Single and paired edits to a minibinder against an Alkaliphilus FMN-binding domain-containing protein

The binder covered a surface made up of short helical segments, a loop and an exposed strand edge on its target, an FMN-binding domain-containing protein from Alkaliphilus. All structures and changes in binding were predicted, and none was measured.

Target sequence: MKRGYRLIKSLYYTIIFLTTIFLIGCTSTYSGKVPAIIQEELMEGDEAYNLAKYKTDNITYVYHVKRSTGEEVIIQLAEGEGYKDTIHLLVVISVTNNSLAKVMVLEHTETASYGGYVTESWFLDRFIGKKTNKQLVAAKIATKNPEEVSIITGATVTSEAVINAVNSCIENFQMIKEGELQ

Starting binder, 69 residues: QNNYDSKNYKKGTIIIDYKDGEQIFKPFYIPKSLSGEERNEFLEKVHKEAVKAAKEPGDVDDDDVEIEV

Modelled complex:
Amino acid sequence: MKRGYRLIKSLYYTIIFLTTIFLIGCTSTYSGKVPAIIQEELMEGDEAYNLAKYKTDNITYVYHVKRSTGEEVIIQLAEGEGYKDTIHLLVVISVTNNSLAKVMVLEHTETASYGGYVTESWFLDRFIGKKTNKQLVAAKIATKNPEEVSIITGATVTSEAVINAVNSCIENFQMIKEGELQ
Amino acid sequence: QNNYDSKNYKKGTIIIDYKDGEQIFKPFYIPKSLSGEERNEFLEKVHKEAVKAAKEPGDVDDDDVEIEV
């Protein structure tokens, strides 16, 4: 039978090992819980609340982010049906301003091969500042109304897919406001 | 408003699963210069502080708070 000193040393090593495994388990991660793009959107002092109950057929992730500045946004990862490919979007809506703050096509989630211009900032910036009290409308010519978004000539289907996906996020935002942000 | 540069720091995420089903994410930053036991001690401290902070507004156990780096 081994001496009590060896047994005590073995117990200490077991306790340290179990403590280490627990801490590693806490840091070894369930990497699917937070999409990398959402982690990139969070800044120091931010808190993101998972609004999983507001997922829809084409909105796969929904977060309420409270910034350390006091600003609040709703971040949604949405899908639009492009010409041949699914278009993956990050859509950020300002709670304070009730307006679109950001629309981005995720490079790793496919740009439509026919309408790849929808990834360009000169197109996507047309969404910034649009109010969320109305659905956006595609415009083929110069815009006349604030809810109108000029589409890309030669990429009508793809442009409209982006607009439709953003409109889904606007509709979902209204539901979130009614249910969560009273 | 990120005070931590990516040259010297890696961003991680604190994940809090409250008993009522609410889930919250918070960023944290770890110096890239840490390795081995120093890194483990830093992460243990981050976890301990996160658990303490999370218990103020709601009901959580230590196992309900995870750290992802």

The binder's second strand paired with target A48 and N50, while its first and third strands faced the region around target K33 and Q39. Each candidate was compared with the parent sequence, the best design up to that point. All edits were to the binder, and target residues are marked as such.

Candidate 1. D17L replaced a first-strand aspartate that formed a salt bridge with target K33. Computed binding fell sharply, and the edit was dropped. The binder could not be placed reliably, perhaps because leucine offered the lysine no compensating charge.

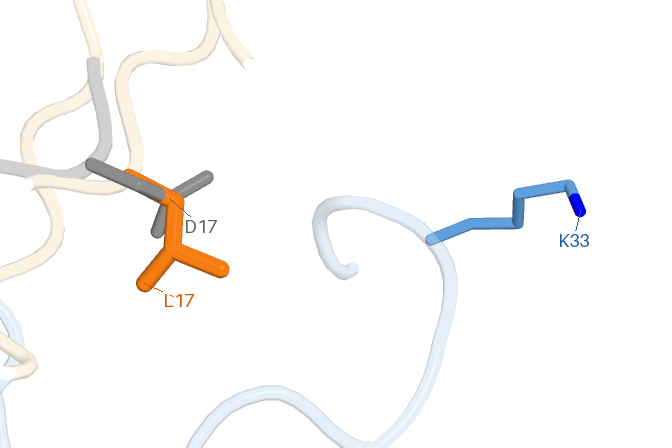
D17L beside target K33, with the old side chain gray, the new one orange and target residues blue. Each close-up shows one of several predicted models, with close polar atoms joined by dashes; the discussion ignores those that don't recur across predictions.

Candidate 2. E22P changed a second-strand glutamate that rested against target Y49. By the model, this candidate was far less likely to bind, and the starting sequence remained the parent. No dependable complex emerged. Proline lacks an amide hydrogen and restricts the backbone, so it may have distorted the strand that paired with the target.

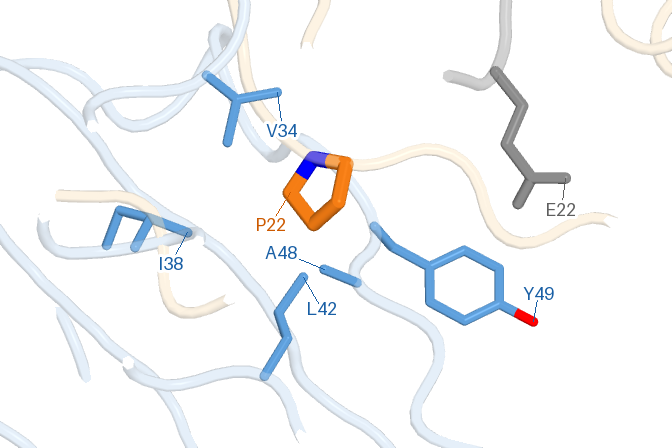
E22P with target V34, I38, L42, A48 and Y49.

Candidate 3. F25L and E68Q were made together. In the second strand, F25 had touched target V34, A48 and Y63 and shared a backbone hydrogen bond with A48. In the third, E68 had lain against target S31 and bonded to its backbone. Computed binding went up, and this became the parent sequence. In a shifted pose, L25 kept the phenylalanine's contacts and added target L42, while Q68 hydrogen-bonded to target Q39. Binder Q23 and Y29 gained bonds to target Y63 and E44, respectively, although I15 and E66 lost hold of target K33 and K11 lost its bond to target Q39. Leucine may have fitted the hydrophobic patch better, but neither edit was tested alone.

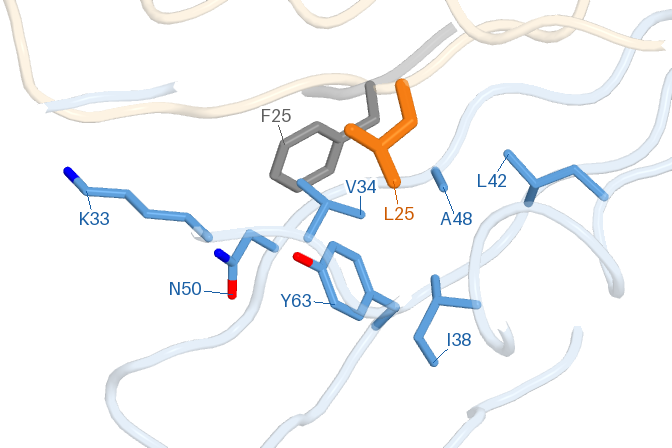
F25L among target V34, L42, A48 and Y63.

Candidate 4. Q23R altered a second-strand glutamine that paired with the backbone of target N50, lay against that residue and hydrogen-bonded to target N50 and Y63. The model found the result much less likely to bind, and it was discarded. Its position on the target was uncertain. Repulsion between arginine and the nearby target K33 was a plausible cause.

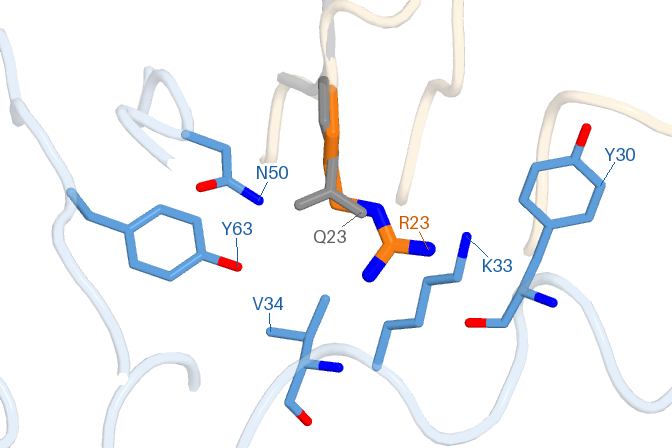
Q23R near target K33, N50 and Y63.

Candidate 5. P27N replaced the second-strand proline that sat against target L42 and D46. Computed binding went down, so the parent sequence stood. N27 bonded to the backbone of target M43 and G45, and the binder moved. K11 regained its bond to target Q39, but Q23 lost its bond to target Y63 and Y29 its bond to target E44. The new polar contacts apparently did not repay these losses and the missing proline packing.

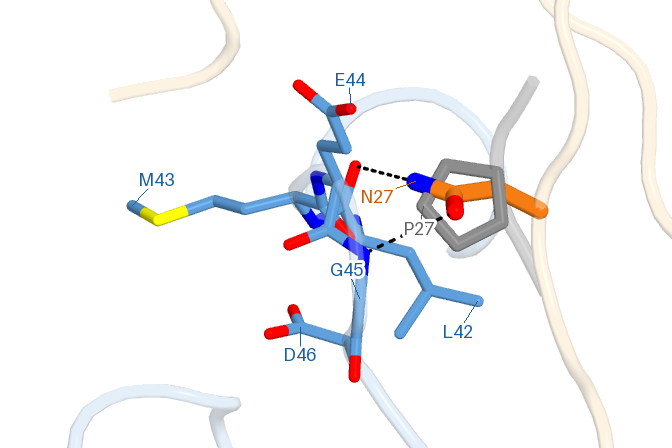
P27N beside the target loop from L42 to D46.

Candidate 6. Q23E placed an acid where glutamine had bonded to target N50 and Y63. This candidate was more likely to bind, by the model, and was carried forward. E23 retained the contacts with target N50 and exchanged the bond to Y63 for a salt bridge with K33. As the pose adjusted, binder I15 and D17 also engaged target K33, and the backbone of K11 bonded to target Q39. Charge complementarity would explain both this gain and the result with arginine.

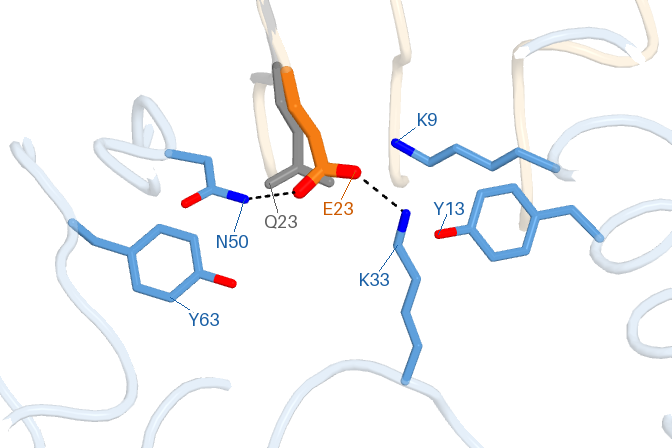
Q23E with target K33, N50 and Y63.

Candidate 7. N3Q changed a loop residue whose backbone bonded to target E44, and P27E removed the proline lying on target L42 and D46. A large drop in computed binding followed, and neither edit was kept. The model settled on no convincing arrangement. Glutamate may have been repelled by the acidic target loop, though a contribution from N3Q could not be excluded.

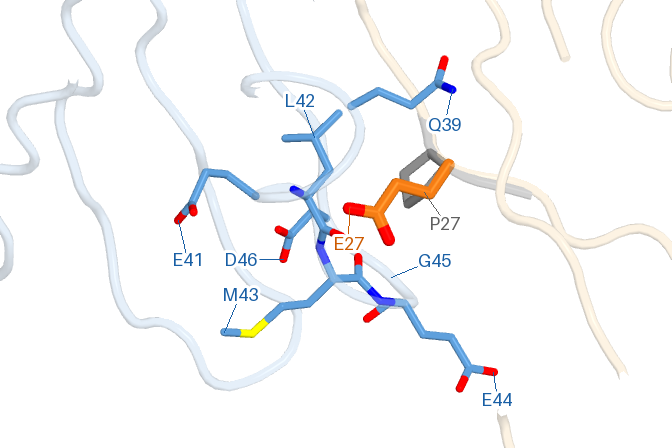
P27E near target L42, E44 and D46.

Candidate 8. T13V and E22V introduced two valines. First-strand T13 had touched and hydrogen-bonded to target Q39, and E22 had rested on target Y49. Computed binding rose, giving a new parent sequence. The pose shifted, with V13 packed against target V34 and Q39 and V22 still on target Y49. Valine favors strands and offers a nonpolar surface, either of which could have helped, but the two contributions were not separated.

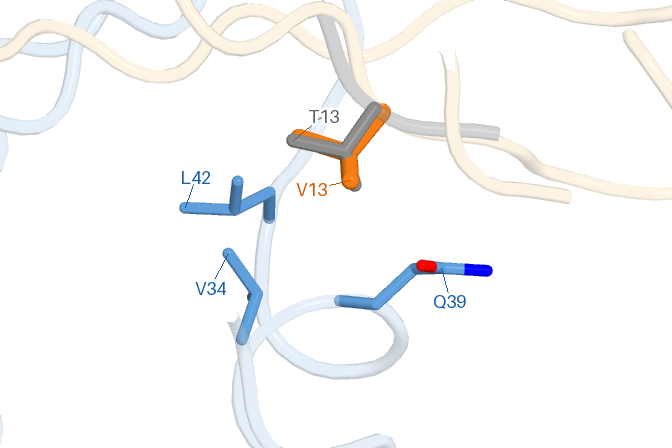
T13V with target V34, Q39 and L42.

Candidate 9. Y4L replaced a loop tyrosine lying against target E44, and K26M replaced a second-strand lysine that packed and formed a salt bridge with target E47. By the model, the pair made binding far less likely, and it was set aside. L4 made no consistent contact, M26 only grazed target D46 and E47, and the displaced binder lost the bond from Y29 to target E44. The drop probably reflected a looser grip on this acidic stretch as a whole.

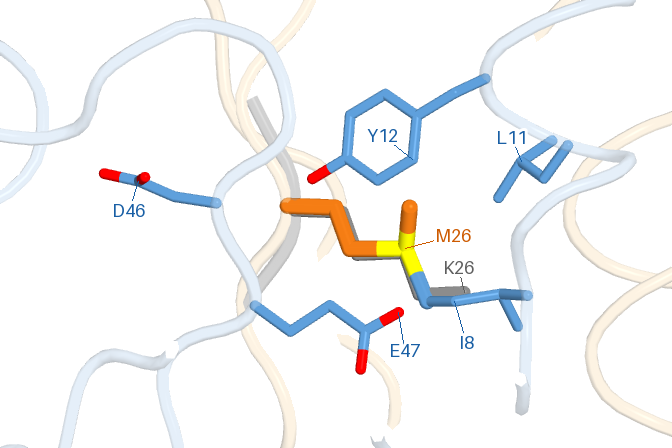
K26M beside target D46 and E47.

Candidate 10. I24F enlarged a second-strand side chain that packed on target E47 and Y49. Computed binding went down steeply, leaving the parent sequence in place. No trustworthy pose was obtained, so the contacts gave no explanation, although the ring may have been too bulky for the site.

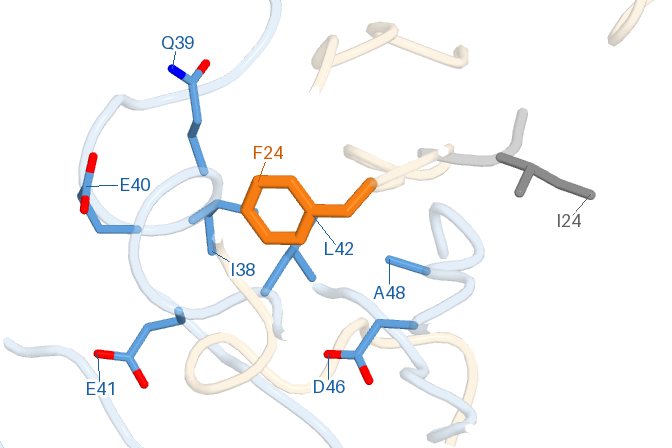
I24F with target L42, D46 and A48.

Candidate 11. E66Q neutralized a third-strand glutamate that, in the parent sequence, again formed a salt bridge with target K33. Computed binding was essentially unchanged, and the edit was not adopted. The pose moved and Q66 made only marginal contact with the lysine. That bridge seemed dispensable, possibly because binder D17 and E23 still supplied negative charge.

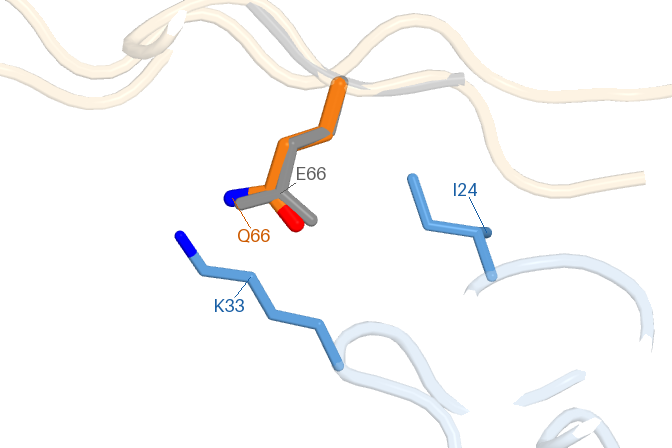
E66Q near target K33.

Candidate 12. I24L and L25V altered neighbors in the second strand. I24 had touched target E47 and Y49, and L25 had touched target V34, L42, A48 and Y63. The candidate was about as likely to bind as before, by the model, and the parent sequence was retained. L24 kept both contacts, whereas V25 kept only the packing on target V34 and the backbone bond to target A48. In the altered pose, the backbone of N3 bonded to target E44. The contacts did not clearly explain why the reduced packing cost so little.

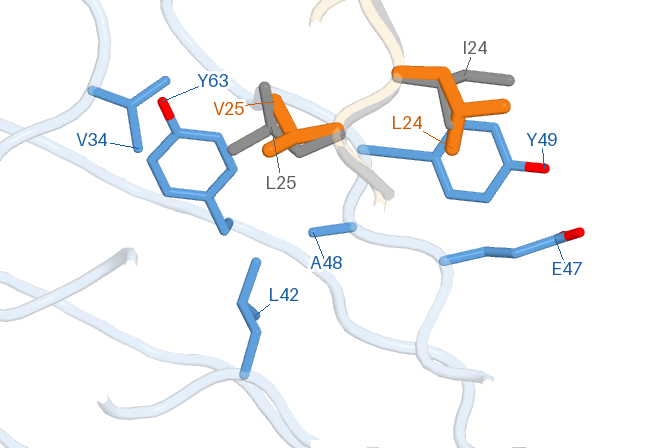
I24L and L25V with target V34, L42, E47, A48, Y49 and Y63.

Candidate 13. K11L and E23L removed two charges. First-strand K11 had bonded to the backbone of target E40 and L42 and, through its own backbone, to target Q39. E23 had engaged target K33 and N50. Computed binding dropped markedly, and both edits were abandoned. The leucines preserved their own backbone bonds and packed on target Q39 and N50, but the side-chain hydrogen bonds and salt bridge disappeared, which probably accounted for the decline. Binder P27 gained contact with target M43, while Y4 left target E44.

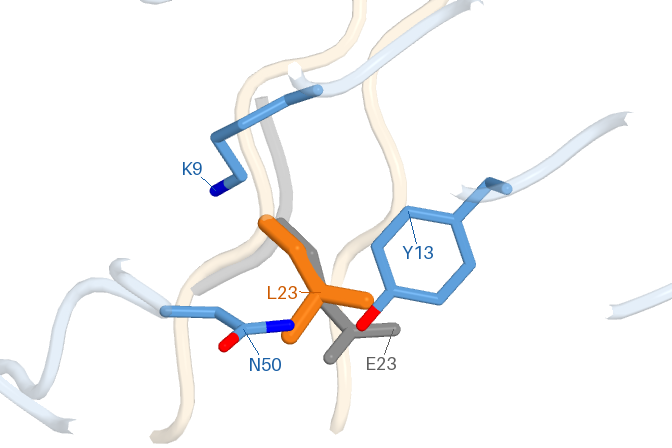
E23L beside target N50.

Candidate 14. K11Y replaced the lysine that bonded to target Q39, E40 and L42. Q68F replaced a glutamine that by then packed on target Y30 and V34 and bonded to target Q39 and the V34 backbone. The model rated this candidate much less likely to bind, and it went no further. It had no well-defined placement. Either ring could have crowded the interface while removing polar contacts.

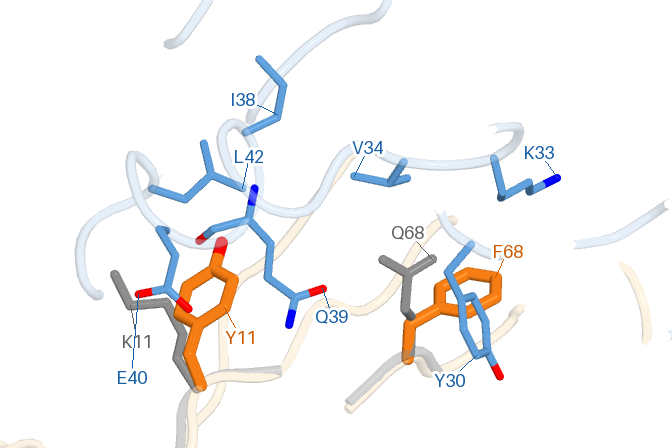
K11Y and Q68F with target Y30, V34, Q39, E40 and L42.

Candidate 15. I15P changed a first-strand residue resting on target K33 and V34, and K26E reversed the charge paired with target E47. Computed binding fell a long way, and the parent sequence stayed. The complex could not be modelled with confidence. Strand disruption by proline and repulsion between the glutamates were both plausible.

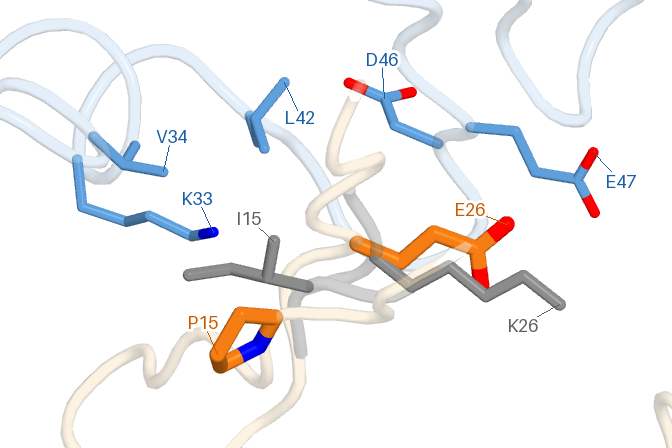
I15P and K26E with target K33, V34, D46 and E47.

Candidate 16. V13A shortened the side chain on target V34 and Q39, and E23R reversed the charge facing target K33 beside N50. This candidate was less likely to bind, by the model, and was not kept. A13 reached only target Q39, and R23 held its backbone pairing and packing with target N50 but lost the salt bridge and side-chain hydrogen bond. Binder Y4 and L25 also lost contact with target E44 and L42, respectively. Both reduced packing and the charge mismatch may have contributed.

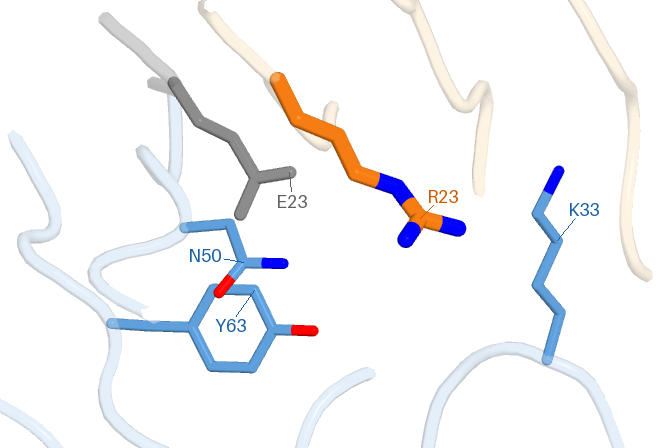
E23R with target K33, N50 and Y63.

The best design was candidate 8, which carried T13V, E22V, Q23E, F25L and E68Q. Its interface was modelled confidently, and it was predicted to be far more likely to bind than the starting sequence.

Final binder: QNNYDSKNYKKGVIIIDYKDGVEILKPFYIPKSLSGEERNEFLEKVHKEAVKAAKEPGDVDDDDVEIQV

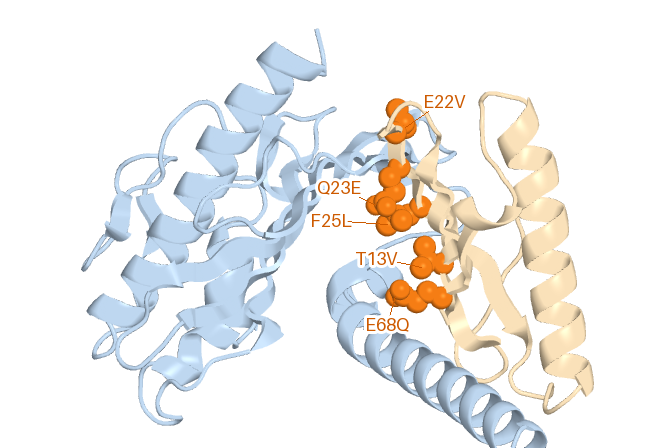
The final complex, with the target pale blue, the binder pale orange and side chains that differ from the start shown as orange spheres.

Overall, the predictions favored a binder strand paired with target A48 and N50, with acids at binder positions 17 and 23 facing target K33; the acid at 66 mattered little. They favored moderate aliphatic side chains at binder positions 13, 15 and 25 over target V34, and at 22 and 24 along target Y49, together with P27 against target L42. Binder K11 and Q68 supplied hydrogen bonds around target Q39, and Y4, K26 and Y29 held the acidic stretch from target E44 to E47. Much of this evidence came from paired edits and was less certain for any single position. The predictions argued against new prolines in the strands, aromatic rings at binder positions 11, 24 or 68, a positive charge near target K33, and acids facing target D46 and E47.